# Substitutions in a nanobody against a Rhizobium DUF982 protein

A surface that mixes charged, polar and nonpolar groups poses a chemical problem: a binder must cover the hydrocarbon while replacing the water around any polar group it buries. The largely helical site on this DUF982 domain-containing protein from Rhizobium presented such a mixture. All structures and effects described here were computed by a predictive model, and none was measured.

Target sequence: MSLRDCGQGVDVMQHSHGVWSSWVTVVFEHDNVRTLASPREALDVLQGEWPRPGGPRHRNAVNACRGALDKTTPLAIARASFLSACGEAGMACAVTAACPPHPVSITIP

Starting nanobody: DVQLVESGGGSVQAGGSLRLSCAASGRTSDDMLFAWFRQAPGKEREFVVAIVRIDGTASYADSVKGRFTISVDNAKDTVYLQMNSLKPEDTAVYYCAAVENNDGSHRLTLYWGLGTQVTVSS

A model of the two together, with the target as the first chain:
């Protein structure tokens, strides 16, 4: 049995062309670490659970993720805009491997 | 509209350095994001790095992290890409992009430069 089962669960999302080649790991509270694979997942977080909504970088990330879903904004730009919104909100975040072979550590200096 | 002019491309031996510039003109804003993409012969255009103008937050592709550094001179509306420890696989046309928030459309508008060639020989 493989330690990684990502290929089976990711097939539909990759077929839709909405999945980042490298994912984003975000620390919401000290114990709430989330890994996001796509602009769709990022948009859900931006519009649902965002700690400090309404700033210019938050709005940019919403628009970038919408554009990525419409294929009018490059996926990488949506990811960069999301990272920018995390910075605005004071959240630790990092780009991580799409299907890490080991538990992911986020080191905050 | 935003217009972008890249410069600084050229030929260099492996291990060398180049500095690309991207001068932006026209309407720009503080929350604008600038990015570099590249396209090697026979390959699709790929992301290299992006930077948020107002605070310098940067995001790099894994293949260039530690070797490339992006920066912005806000007084000149110019984005720089310092490329160190260049490898033959860095050979590509490098394109500057600017991302503008069009709140009225709920979409971002991307402006692209024409590109500058970087050739790294072994």
């Amino acid at each position: 049995m493989s330690l990684r089962d990502c290929g089976q669960g990711v097939d539909v999302m990759q077929h839709s062309h909405g999945v980042w080649s490298s994912w984003v790991t975000v620390v919401f509270e000290h114990d709430n670490v989330r890994t996001l694979a796509s602009p769709r997942e990022a948009l859900d977080v931006l519009q649902g659970e965002w700690p400090r909504p309404g700033g210019p970088r938050h709005r940019n990330a919403v628009n970038a993720c919408r554009g990525a879903l419409d294929k009018t904004t490059p996926l990488a730009i949506a990811r960069a805009s999301f990272l920018s919104a995390c910075g605005e909100a004071g959240m630790a975040c990092a780009v991580t491997a799409a299907c890490p072979p080991h538990p992911v550590s986020i080191t905050i200096p | 509209d935003v217009q972008l002019v890249e410069s600084g491309g050229g030929s260099v031996q492996a291990g060398g350095s180049l500095r690309l510039s991207c001068a932006a003109s026209g309407r720009t804003s503080d929350d604008m994001l600038f990015a570099w993409f590249r396209q090697a012969p026979g390959k699709e255009r790929e992301f290299v790095v992006a930077i948020v103008r107002i605070d310098g937050t940067a995001s790099y592709a894994d293949s260039v992290k530690g070797r490339f550094t992006i920066s912005v001179d806000n007084a000149k509306d110019t984005v720089y890409l310092q490329m160190n420890s260049l490898k033959p696989e860095d050979t590509a046309v490098y394109y500057c992009a600017a991302v503008e928030n069009n709140d009225g459309s709920h979409r971002l508008t991307l402006y692209w430069g024409l590109g500058t060639q970087v050739t790294v020989s072994s």

Residues are numbered sequentially along each chain, without an antibody numbering scheme. The starting nanobody served as the first running best.

## Candidate 1: V52A

With V52A in place, predicted binding was stronger than for the starting design. Binder Val52, in CDR2, only grazed target Arg57 and Ser84, as did alanine. New packing appeared elsewhere, between binder Asp31 and target Pro56 and between binder Leu33 and target Ser81. The smaller side chain may have let neighboring CDR1 settle closer. V52A was carried forward.

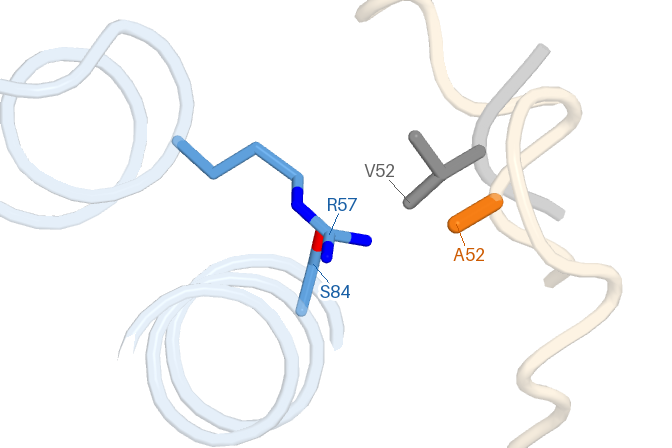
V52A beside target Arg57 and Ser84, with the old side chain gray, the new one orange and target residues blue. Each close-up shows one of several predicted models, with close polar atoms joined by dashes; some don't hold up in repeat predictions, and the text doesn't count them.

## Candidate 2: H106P

For this binder, H106P was predicted to hinder binding severely. Binder His106, in CDR3, had formed a hydrogen bond with target Arg66, and the variant could not be placed reliably. Proline has no polar side chain to replace that bond, which plausibly mattered in this design. The running best was unchanged.

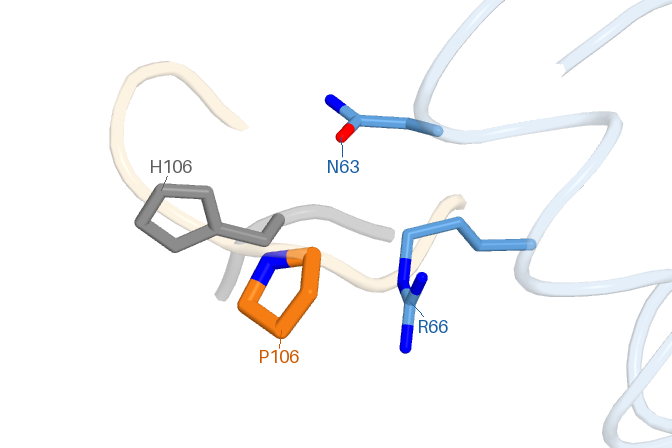
H106P with target Asn63 and Arg66.

## Candidate 3: R107S

The modelled consequence of R107S for complex formation was a large loss. Binder Arg107, in CDR3, had packed against target Arg66 and Gly67 and formed a salt bridge with Asp70, despite the like charge of Arg66 nearby. No dependable complex emerged with serine, which probably lacked both the reach and the charge required. Arginine was retained.

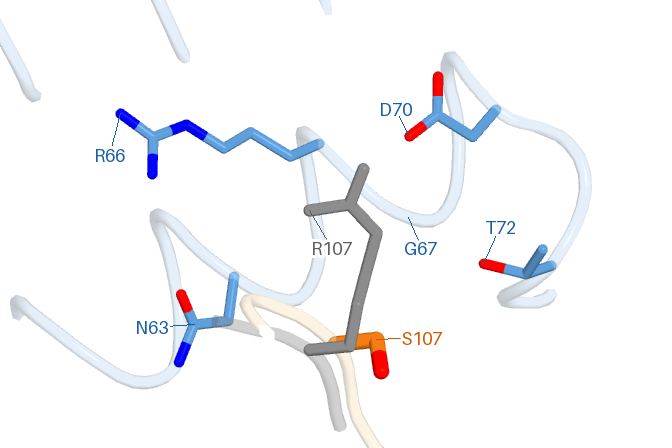
R107S with target Asn63, Arg66, Gly67, Asp70 and Thr72.

## Candidate 4: L110G

The prediction classed L110G as strongly affinity-reducing. Binder Leu110, in CDR3, had rested on Pro74 in a target loop, and the variant's placement was uncertain. Glycine removes the hydrocarbon that covered the proline ring, so lost nonpolar packing was a likely cause. Leucine stayed.

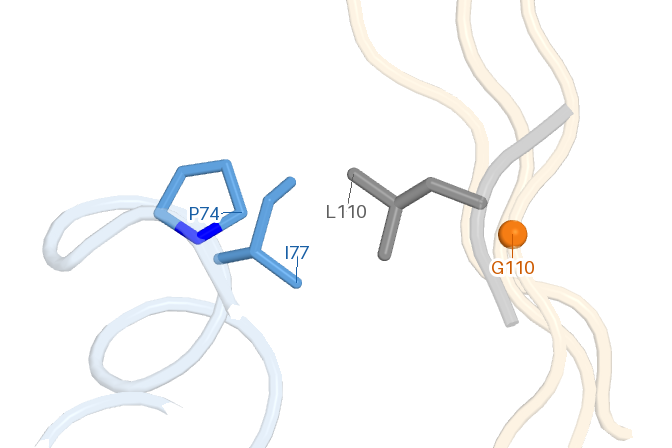
L110G overlaid on the earlier design's pose, with target Pro74 and Ile77.

## Candidate 5: R107W

With R107W in place, binding was expected to be much weaker than for the running best. The model found no convincing arrangement for the complex. Tryptophan offers ample packing surface, but it cannot replace the salt bridge from binder Arg107 to target Asp70. Together with serine, it suggested that this position needed charge or a long, flexible shape. The substitution was dropped.

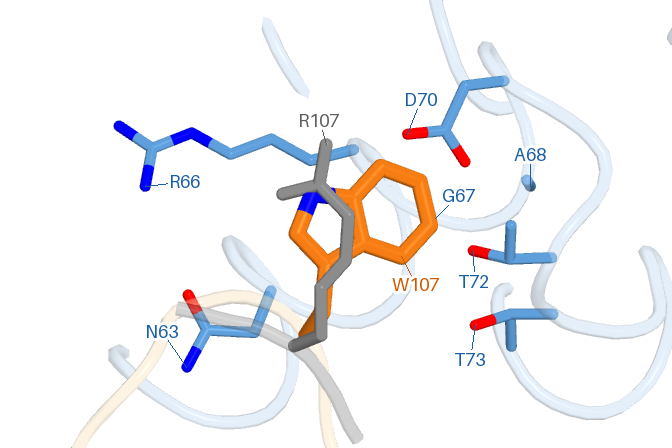
R107W overlaid on the earlier design's pose, with nearby target residues including Arg66, Gly67 and Asp70.

## Candidate 6: D31L

In the model, D31L hindered binding. Binder Asp31, in CDR1, had packed against target Pro56 and made a backbone hydrogen bond to Asn60. Leucine could in principle preserve both, yet the variant had no reliable pose, so these contacts did not explain the result. Aspartate was kept.

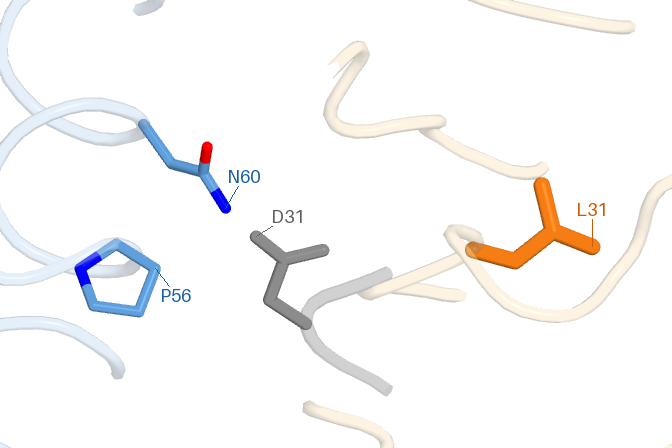
D31L overlaid on the earlier design's pose, with target Pro56 and Asn60.

## Candidate 7: N101L

N101L brought a large predicted loss in complex formation. Binder Asn101, in CDR3, had hydrogen-bonded to target Asn60 and Asn63 while packing against Asn60. The variant's position on the target was unresolved. Leucine is similar in size but has no amide, and it probably left those polar partners unsatisfied. The running best stood.

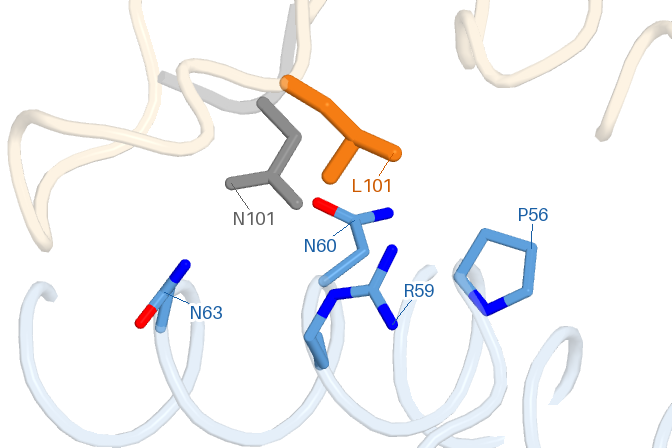
N101L with target Pro56, Arg59, Asn60 and Asn63.

## Candidate 8: L33I + H106Y

The pair L33I + H106Y was computed to be sharply affinity-reducing. Binder Leu33, in CDR1, had packed against target Ala80 and Ser81, while binder His106 hydrogen-bonded to target Arg66. Isoleucine branches closer to the backbone than leucine, and tyrosine is longer than histidine, so either could have disturbed the fit. No trustworthy pose resulted, and the effects could not be separated. Neither was adopted.

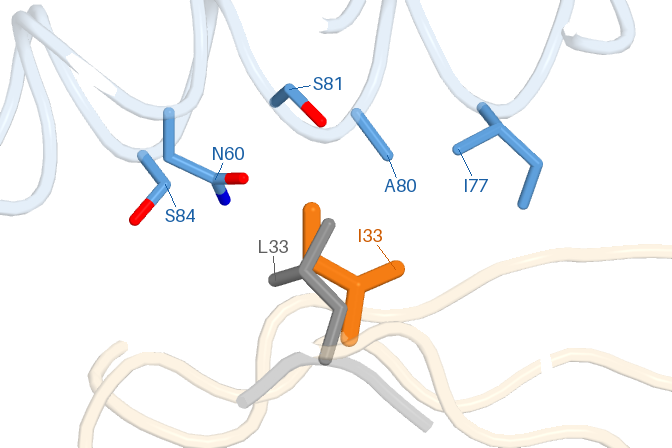
L33I with target Asn60, Ile77, Ala80, Ser81 and Ser84.

## Candidate 9: H106G

With H106G in place, modelled binding was weaker than for the running best. The variant was not docked with confidence, though its penalty was milder than proline's. Both substitutions removed the side chain that bonded to target Arg66, supporting the inference that binder His106 was useful in this background. Histidine remained.

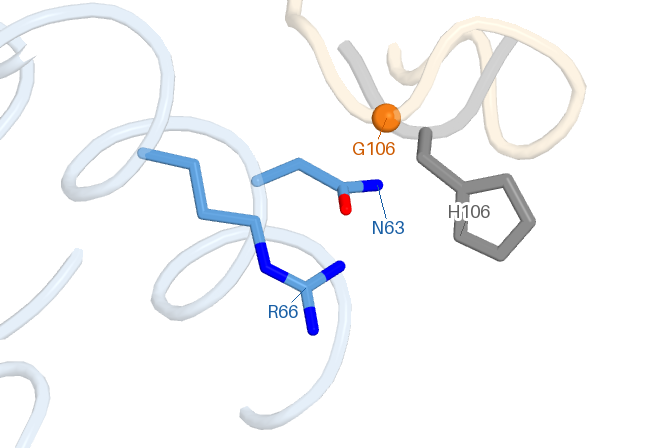
H106G with target Asn63 and Arg66.

## Candidate 10: L33Y

For this binder, L33Y was expected to hinder binding greatly. Binder Leu33 had lain against target Ala80 and Ser81, small residues that allow close approach to the helix. No clear binding geometry emerged with tyrosine, whose long, rigid ring may have fitted that space poorly. It was not carried forward.

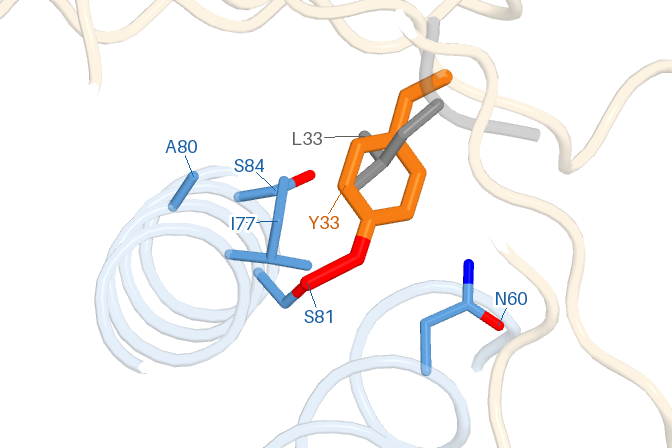
L33Y with target Asn60, Ile77, Ala80, Ser81 and Ser84.

## Candidate 11: L108K

The computed effect of L108K on complex formation was a large loss. Binder Leu108, in CDR3, had packed against target Asn60, Asn63 and Ala64, and the variant's pose was unreliable. Lysine presumably brought a charge that was costly to bury, with no acidic partner among those residues. The running best kept its leucine.

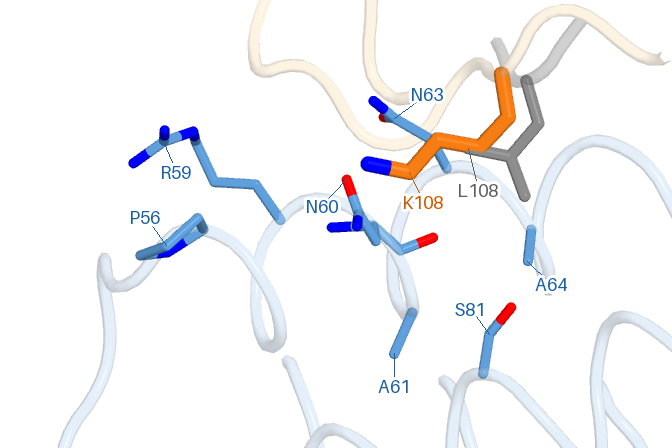
L108K overlaid on the earlier design's pose, with nearby target residues including Asn60, Asn63 and Ala64.

## Candidate 12: T57I + E100L

The prediction classed T57I + E100L as strongly affinity-enhancing. Binder Thr57, in CDR2, had made no persistent contact, whereas isoleucine packed against target Leu83, a natural nonpolar partner. At binder position 100, in CDR3, neither glutamate nor leucine touched the target consistently.

Elsewhere, binder Asp31 gained a hydrogen bond to target Asn60. Binder Asn101 lost its packing on target Asn60 and its hydrogen bond to Asn63, and binder Asp103 lost a salt bridge with target Arg59. The new nonpolar contact offered a plausible explanation, but an indirect effect of Leu100 could not be excluded. Both substitutions entered the running best.

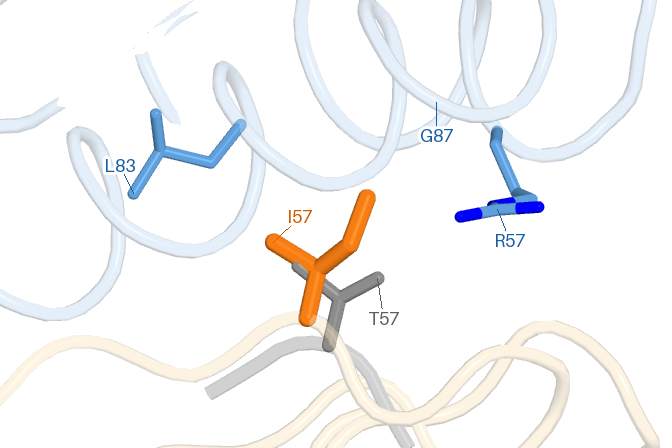
T57I with target Arg57, Leu83 and Gly87.

## Candidate 13: D55N + L110W

With D55N + L110W in place, predicted binding fell far below that of the running best. Binder Asp55, in CDR2, had formed a salt bridge with target Arg57, which neutral asparagine cannot reproduce. Tryptophan added considerable bulk where binder Leu110 had met target Pro74. The complex could not be modelled confidently, and either change might have been responsible. Both were discarded.

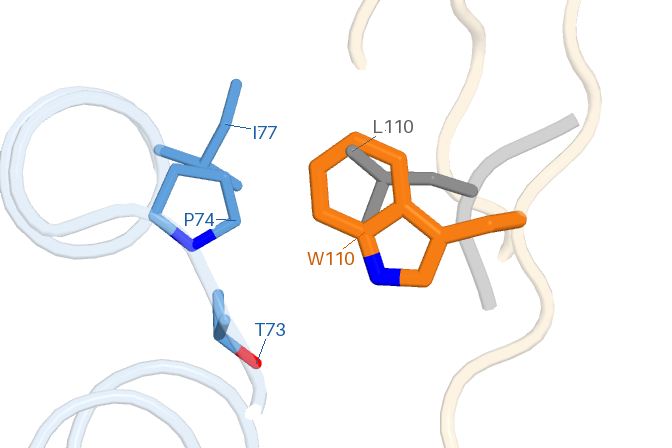
L110W overlaid on the earlier design's pose, with target Thr73, Pro74 and Ile77.

## Candidate 14: A52V + I57V

A52V + I57V was predicted to hinder binding substantially. Restored binder Val52 packed against target Ser84, which alanine had only brushed, while the shortened binder Val57 scarcely reached target Leu83. Binder Ile54 lost its packing on target Arg57, although binder Asp31 and Leu108 gained packing on target Asn60 and Asn63, respectively.

Added contacts thus did not ensure a better design. The result was consistent with a preference for a small residue at binder position 52 and a longer one at 57, without isolating either. Ala52 and Ile57 were retained.

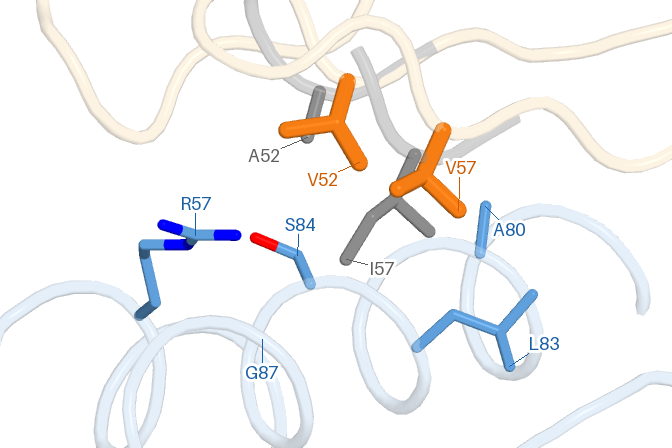
A52V + I57V with target Arg57, Ala80, Leu83, Ser84 and Gly87.

## Candidate 15: H106P

The modelled consequence of H106P, now in the background containing T57I + E100L, was a gain in complex formation. Here binder His106 no longer bonded to target Arg66 and only skimmed Asn63, as did proline. Binder Arg107 gained packing on target Arg66 and Gly67, and binder Leu108 on target Asn63.

With no hydrogen bond left to sacrifice, proline's restricted backbone may have helped position its neighbors. The same substitution that had been heavily penalized in candidate 2 now joined the running best.

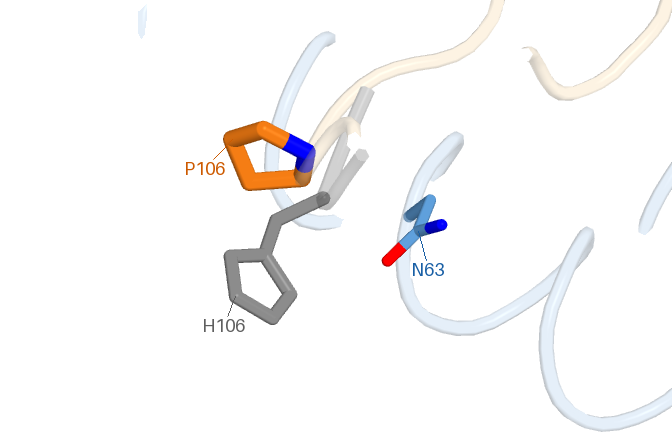
H106P with target Asn63.

## Candidate 16: R107Q

R107Q was computed to be strongly affinity-reducing. Binder Arg107 had packed against target Arg66 and Gly67 and paired with Asp70, whereas glutamine made only glancing contact with target Asn63 and Thr72. Binder Leu108 also lost its packing on target Asn63. Like serine and tryptophan, glutamine is neutral, strengthening the inference that the salt bridge mattered. Arginine stayed.

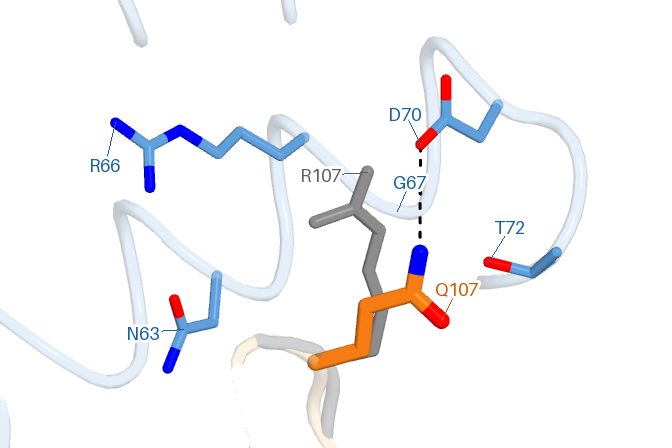
R107Q with target Asn63, Arg66, Gly67, Asp70 and Thr72.

## Candidate 17: L33A

With L33A in place, expected binding was much weaker than for the running best. Binder Leu33 had packed against target Ala80, and the variant had no well-defined placement. Alanine was probably too short to fill the space. Since tyrosine had also fared badly, the position appeared to need a close match in size and shape. Leucine was kept.

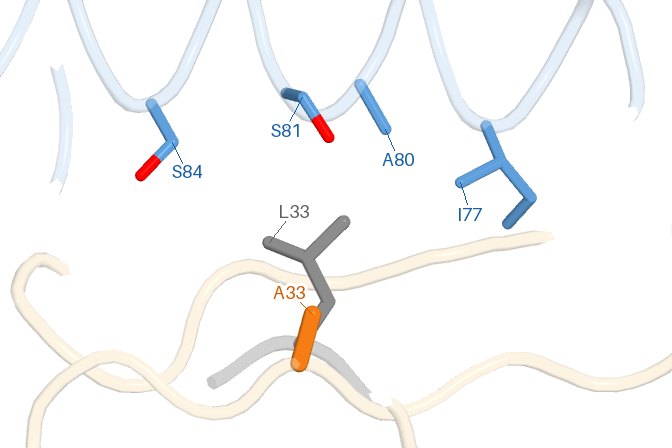
L33A overlaid on the earlier design's pose, with target Ile77, Ala80, Ser81 and Ser84.

## The design with V52A + T57I + E100L + H106P

Candidate 15 was the best design overall. Its interface was modelled with confidence, and its predicted binding was far stronger than that of the starting nanobody.

Final sequence: DVQLVESGGGSVQAGGSLRLSCAASGRTSDDMLFAWFRQAPGKEREFVVAIARIDGIASYADSVKGRFTISVDNAKDTVYLQMNSLKPEDTAVYYCAAVLNNDGSPRLTLYWGLGTQVTVSS

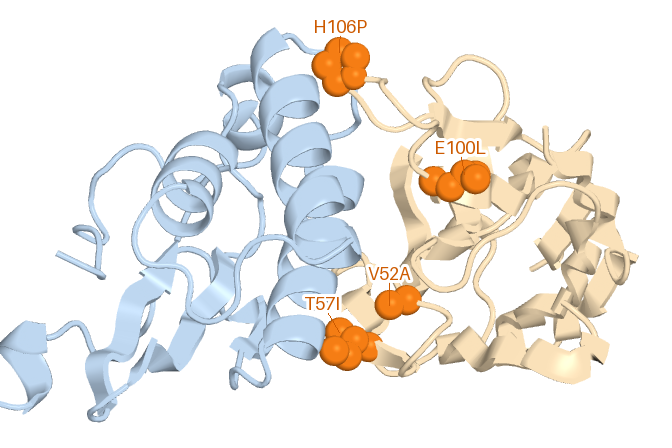
The whole final complex, with the target pale blue, the binder pale orange and side chains that differ from the start shown as orange spheres.

## What this target asked of a binder

The predictions favored well-fitted nonpolar side chains along the target's helices and adjoining loop: binder Leu33 on target Ala80, Leu108 on target Asn60, Asn63 and Ala64, and Leu110 on target Pro74. Binder Ile57 on target Leu83 was also favored, though never tested alone. Binder Phe37, Phe47 and Val99, which were not varied, covered the target patch of Pro74, Ala76 and Ile77.

Among polar contacts, the clearest preference was for binder Arg107 opposite target Asp70. Binder Asp31 at target Asn60 and binder Asp55 at target Arg57 also persisted, although the latter's contribution was not isolated. Away from close contact, the predictions favored a small residue at binder position 52, and proline at 106 only once histidine's hydrogen bond had gone.

The changes to avoid, on these predictions, were neutral residues at binder position 107, lysine at 108, glycine at 110, much larger or smaller side chains at 33, and leucine in place of Asp31 or Asn101, at least in the backgrounds tested.